Biochemist: The target is the bacterial UPF0102 protein A2Z18_04370.

Target sequence: MAAASELGKRGYRIIGSNYRCRSGEIDLIARDGDTLVFVEVRCKRTADYGTPAESITQAKQQKLAATAQHYLIEHGLEDVDCRFDVAEVSPANGGLAVHVIRDAFSV

Starting binder: MSELYERAKEIVERVYGGPIDEDLEEIMRDHLEAIVKKARERGESSEADKDRMVRFFARIALKLIAVASGDPELGKELLRRLRR

Structural biologist: All structures and outcomes here are computed rather than measured, so read every effect on binding as a prediction.

Biochemist: How would binding shift if the binder took on D23→E + H31→L?

Structural biologist: It would probably not shift, so the starting design remains our template, the best so far. Both edits sit in helix 2. The longer E23 reaches a salt bridge with target K63. L31 still rests against target Q69 and H70, but gives up histidine's hydrogen bond to Q69 and its contacts with A66 and I73. Gains and losses may cancel.

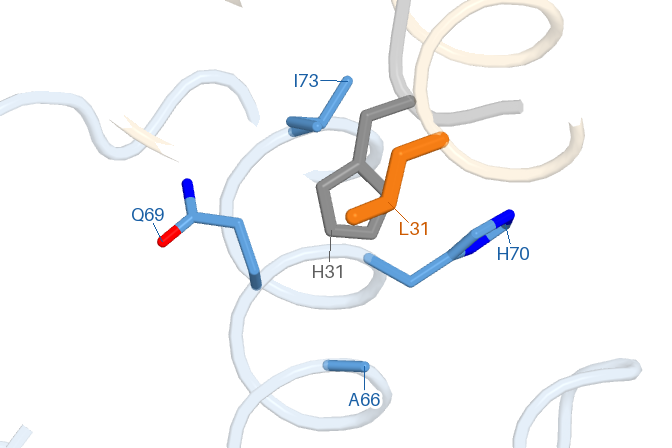
H31→L beside target A66, Q69, H70 and I73, with the old side chain gray, the new one orange and target residues blue. These views use one predicted model apiece and draw its polar contacts as dashes; some don't hold up in repeat predictions, and the text doesn't count them.

Biochemist: Does the L64→D + S69→P variant bind more tightly than the template?

Structural biologist: No, far less tightly by prediction, with no reliable docking arrangement. In the template, L64 on helix 3 covers target A65 and A66, while binder S69 only grazes target Q58. Aspartate would put charge against nonpolar methyl groups, and proline could distort the helix; either might be responsible.

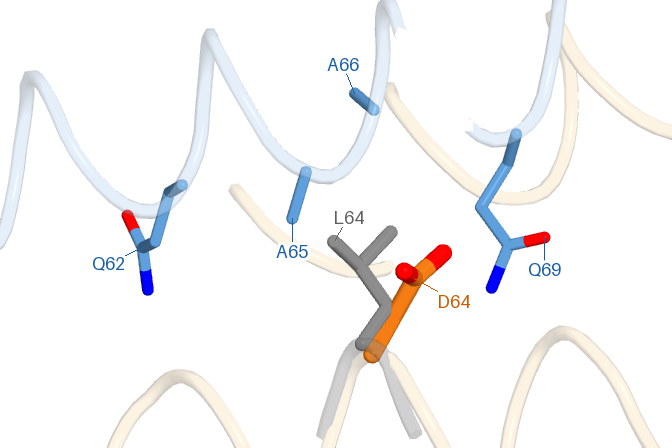
L64→D with target Q62, A65, A66 and Q69.

Biochemist: Is complex formation favoured or disfavoured by H31→L + A34→L + V36→L?

Structural biologist: Favoured in the model, and this becomes the template. On helix 2, A34 hardly reached the target, whereas L34 lies across target H70, I73 and E74. L31 behaves as before, and position 36 makes no lasting contact with either side chain. The added nonpolar coverage at 34 is a plausible cause, though it isn't tested alone.

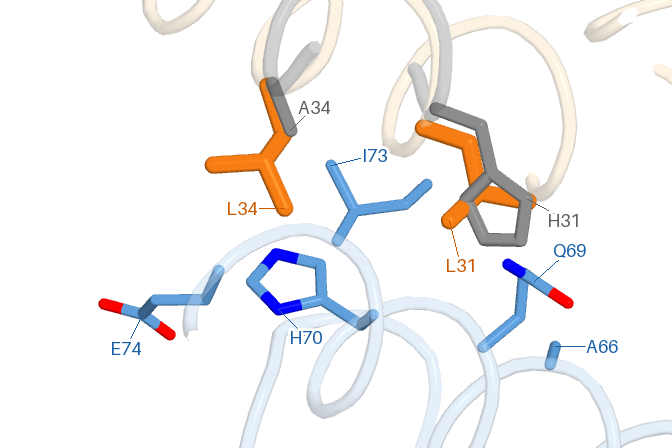
H31→L and A34→L with target A66, Q69, H70, I73 and E74.

Biochemist: If we make L24→Q + E33→L, do we lose affinity?

Structural biologist: Yes, predicted affinity falls sharply. Both are in helix 2. Position 24 only brushes target Q62 before and after. L33 drops the salt bridge to target R22, although binder E26 picks one up, and binder L64 loses its hold on target Q62. These contacts don't clearly explain so large a fall.

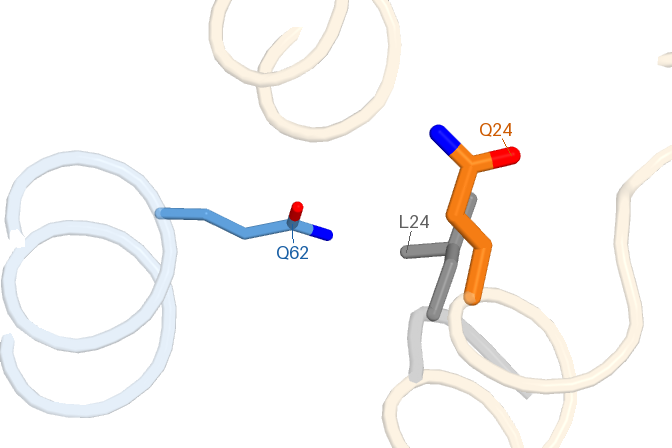
L24→Q near target Q62.

Biochemist: L64→M + V67→I + A68→N in helix 3: keep or toss?

Structural biologist: Toss; modelled binding is much worse. M64 retains target A66 and reaches Q69, but loses leucine's contact with A65 and both its packing and backbone hydrogen bond at Q62. I67 also lets go of target Q62. N68 gains a backbone hydrogen bond with target Q58, which apparently cannot compensate.

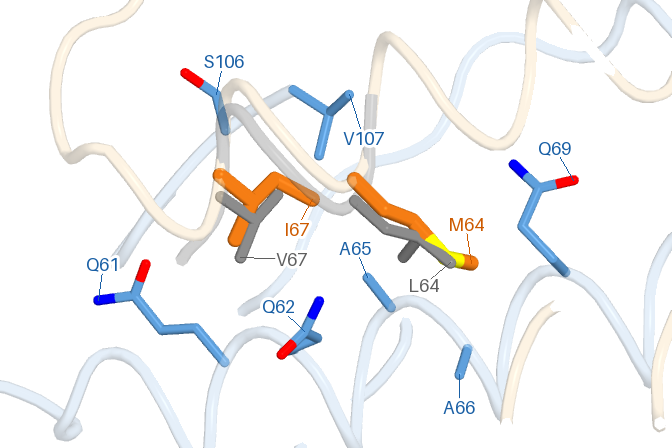
V67→I and L64→M with target Q61, Q62, A65, A66, Q69 and V107.

Biochemist: Is L34→I + I35→F + K38→H an improvement over the template?

Structural biologist: No, it's a large predicted step backward. Along helix 2, I34 and F35 touch the same target residues as their predecessors. H38 leans on target E74 but lacks lysine's hydrogen bond to that backbone. The missing bond could matter, as could isoleucine's weaker preference for helices.

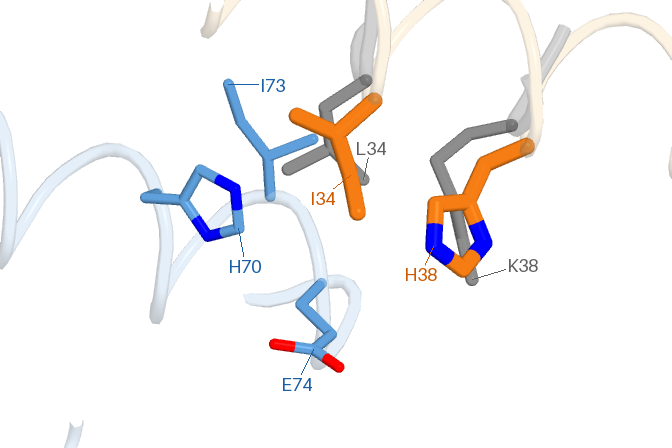
L34→I and K38→H with target H70, I73 and E74.

Biochemist: How would binding shift with D23→L + I35→F + P72→Y?

Structural biologist: It would likely weaken. L23 skims target Q62, F35 stays against target I73, and Y72, in helix 4, settles on target S106, which proline scarcely reached. No contact disappears, so the cause is unclear. F35 recurs from the previous variant, making its bulk one suspect.

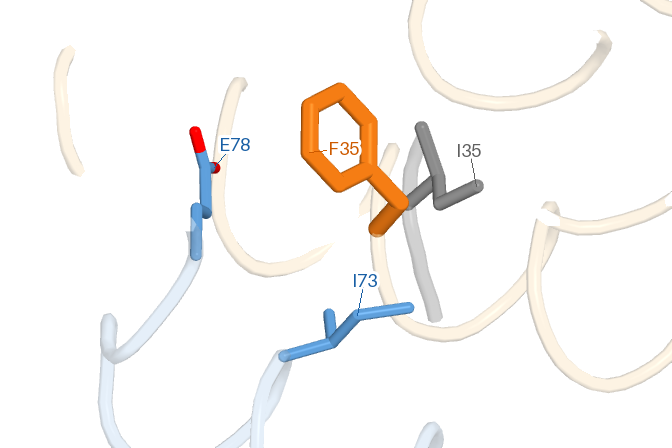
I35→F with target I73 and E78.

Biochemist: Does L31→F + F56→M bind more tightly than the template?

Structural biologist: No, it is expected to bind far less tightly. F31 adds target A66 and I73 to leucine's contacts, but binder I27 loses target A66 and binder L34 loses target E74, suggesting that the ring crowds its neighbours. On helix 3, M56 largely withdraws from target I73 and E78, where phenylalanine rested.

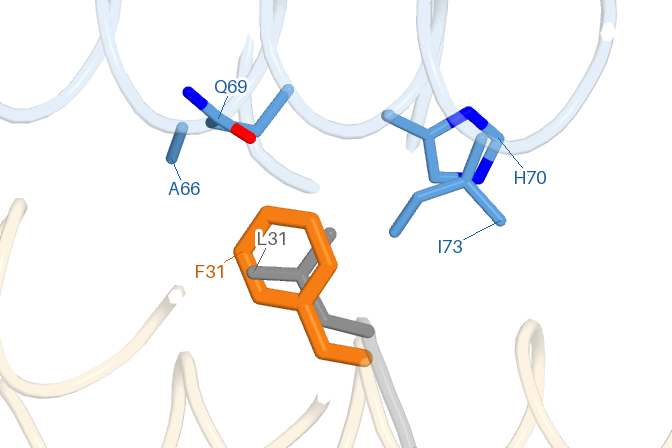
L31→F with target A66, Q69, H70 and I73.

Biochemist: Is the complex favoured or disfavoured by L34→Y + I35→V + G70→A?

Structural biologist: Strongly disfavoured in the prediction, which finds no convincing bound position. Tyrosine may be too bulky where binder L34 meets target H70, I73 and E74, and V35 offers less reach toward target I73. Binder G70, a loop residue glancing off target Q58, might also need glycine's flexibility.

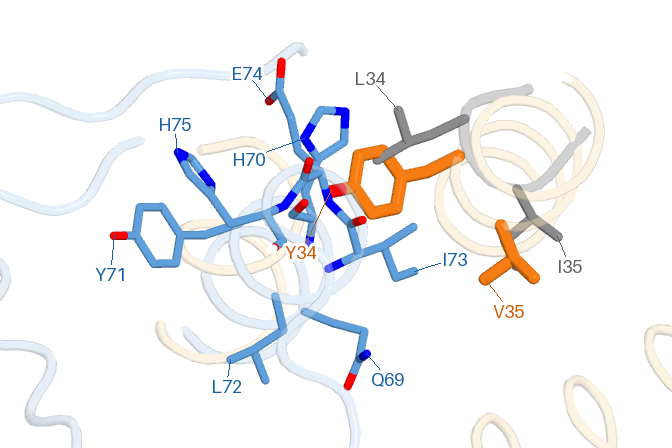
L34→Y and I35→V overlaid on the template's pose, with target H70, I73, E74 and their neighbours.

Biochemist: If we make I35→M + F56→R, do we lose affinity?

Structural biologist: No, we're predicted to gain it, and both edits enter the template. R56 trades phenylalanine's contact with target I73 for a salt bridge to E78 and a hydrogen bond to the L77 backbone, while still lying along E78. A positive side chain seems suited to that acidic loop. Flexible M35 stays on target I73, now joined by binder L31, so either edit may contribute.

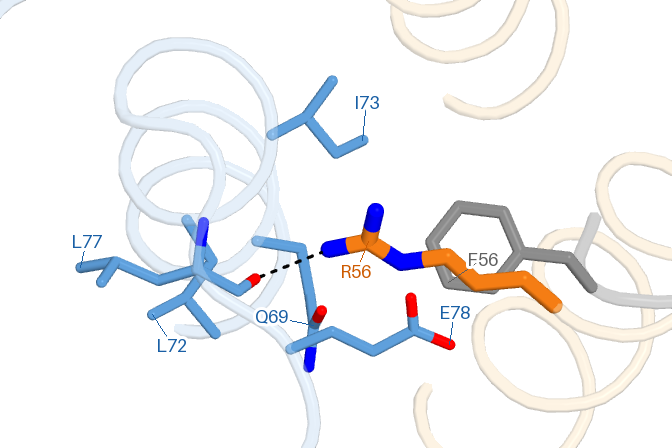
F56→R with target I73, L77 and E78.

Biochemist: D30→E + L34→S + R56→F: keep or toss?

Structural biologist: Toss; predicted binding worsens greatly, and the binder's placement becomes uncertain. E30 lengthens the helix 2 side chain paired with target R22, S34 strips away leucine's nonpolar bulk, and F56 cannot make arginine's polar bonds. Earlier templates docked with F56, so that reversal alone seems an unlikely explanation.

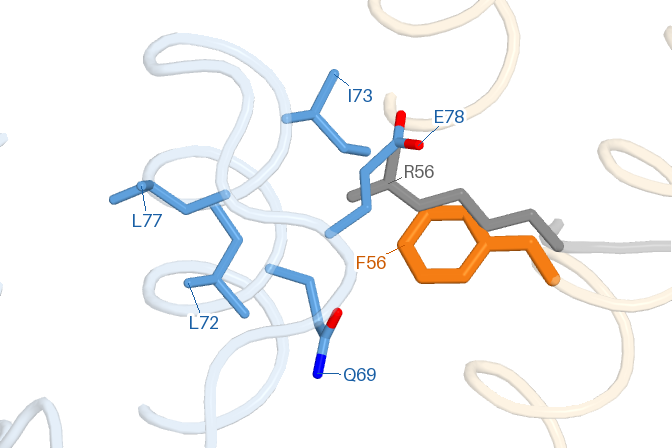
R56→F with target I73, L77 and E78.

Biochemist: Is D30→W + I65→H an improvement?

Structural biologist: No, the model makes it a big step backward. W30 spreads over target C21, R22, S23 and H70 but sacrifices the R22 salt bridge, and binder I27 comes off target Q62 and A66. On helix 3, H65 loses isoleucine's faint touch on target Q62. Broader contact apparently doesn't replace a charge pair and snug neighbours.

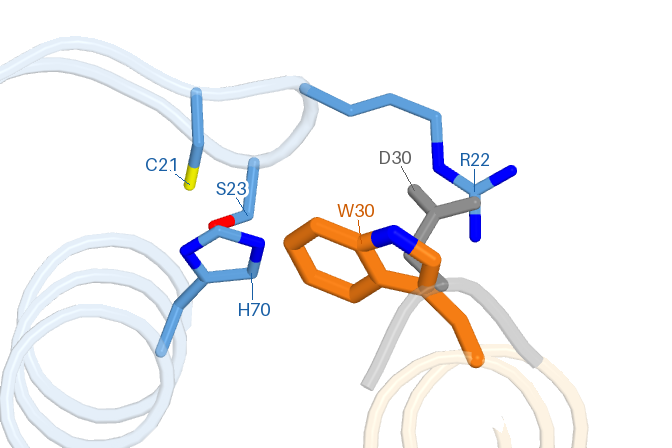
D30→W with target C21, R22, S23 and H70.

Biochemist: How would binding shift with I27→M + F57→V?

Structural biologist: It would probably strengthen, so this is now the template. M27, on helix 2, keeps isoleucine's contacts with target Q62 and A66 and extends to K63, whose hydrocarbon stem could suit a long, flexible partner. Position 57, on helix 3, stays clear of the target, though an effect on the binder's fold remains possible.

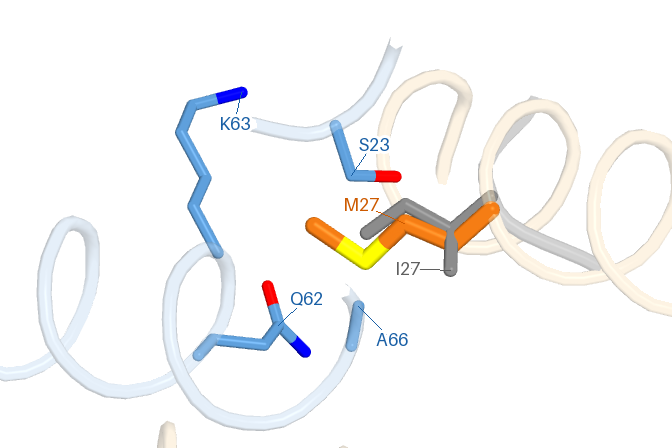
I27→M with target Q62, K63 and A66.

Biochemist: Does E33→R + K38→R bind more tightly than the template?

Structural biologist: No, about as tightly in the model, so the template stands. R38 hydrogen-bonds to the backbone of target I73 as well as E74 and nestles against both. But where binder E33 had no steady partner in this template, R33 brings positive charge near target R22. Repulsion may offset the gain.

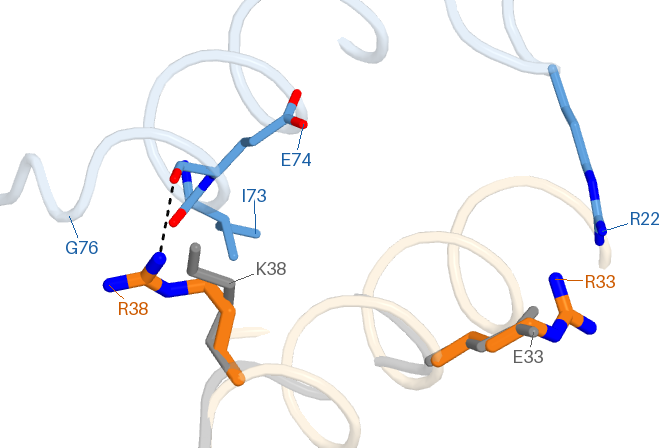
K38→R and E33→R with target R22, I73 and E74.

Biochemist: Is the complex favoured or disfavoured by M27→F + L32→F?

Structural biologist: Disfavoured, the prediction says. F27 retains target A66 but exchanges Q62 and K63 for S23, and binder L31 loses target Q69. The rigid ring may fit less well than methionine. Position 32, also in helix 2, stays away from the target, so any effect there is presumably indirect.

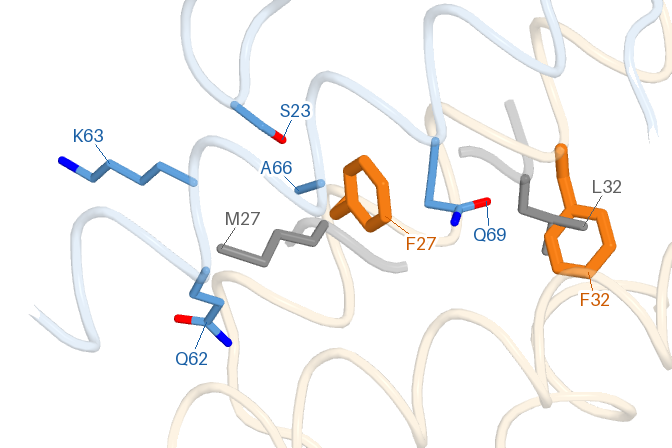
M27→F and L32→F with target S23, Q62, K63, A66 and Q69.

Biochemist: If we make L24→D + L34→V, do we lose affinity?

Structural biologist: Yes, predicted affinity drops steeply, and no dependable complex emerges. Valine is shorter and less helix-friendly than the leucine spanning target H70, I73 and E74. Binder L24 has little target contact, yet both variants making it polar fare badly, so it might support the fold.

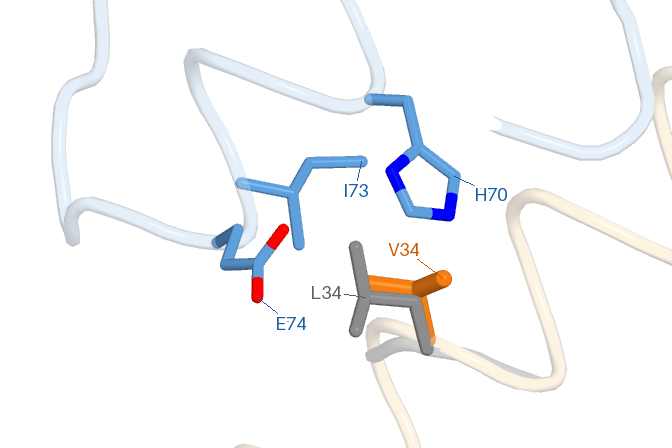
L34→V overlaid on the template's pose, with target H70, I73 and E74.

Biochemist: R56→K + L64→P + V67→T: keep or toss?

Structural biologist: Toss; computed binding is far worse. K56 forms a salt bridge with target E78 but loses arginine's bond to the L77 backbone. P64 keeps only packing against target Q62, abandoning A65 and A66, and probably bends helix 3. The more polar T67 leaves target Q61 and Q62.

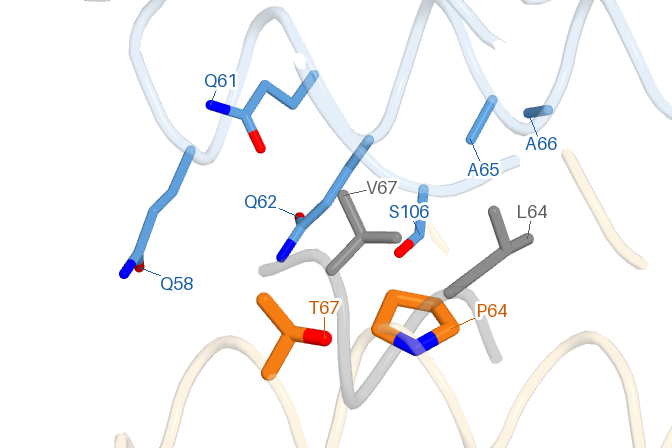
L64→P and V67→T with target Q61, Q62, A65 and A66.

Biochemist: Which design comes out best overall?

Structural biologist: The one carrying I27→M + H31→L + A34→L + I35→M + V36→L + F56→R + F57→V. It has a confidently modelled interface and far better predicted binding than the start.

Final binder: MSELYERAKEIVERVYGGPIDEDLEEMMRDLLELMLKKARERGESSEADKDRMVRRVARIALKLIAVASGDPELGKELLRRLRR

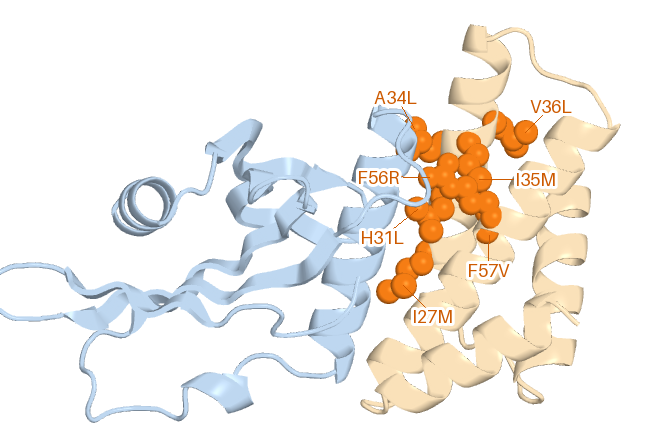
The final complex, with the target pale blue, the binder pale orange and side chains that differ from the start as orange spheres.

Biochemist: What does this target want from a binder?

Structural biologist: The predictions favour nonpolar side chains from helices 2 and 3 along the target helix spanning Q61 to E74. Binder M27, L64 and V67 cover the end around target Q62, and binder I60 meets target Q69. Binder L31, L34 and M35 gather around target I73. Charged residues flank them: binder D30 pairs with target R22, binder K38, or possibly arginine, bonds to the target E74 backbone, and binder R56 and R59 engage the target's L77–E78 loop.

The models argue against replacing binder L34 or L64, putting bulky aromatics at 27, 30, 31 or 35, making 24 polar, or placing proline in helix 3. Because these edits come in groups, each preference is an inference, but overall the predictions favour well-fitted aliphatic side chains bordered by complementary charges.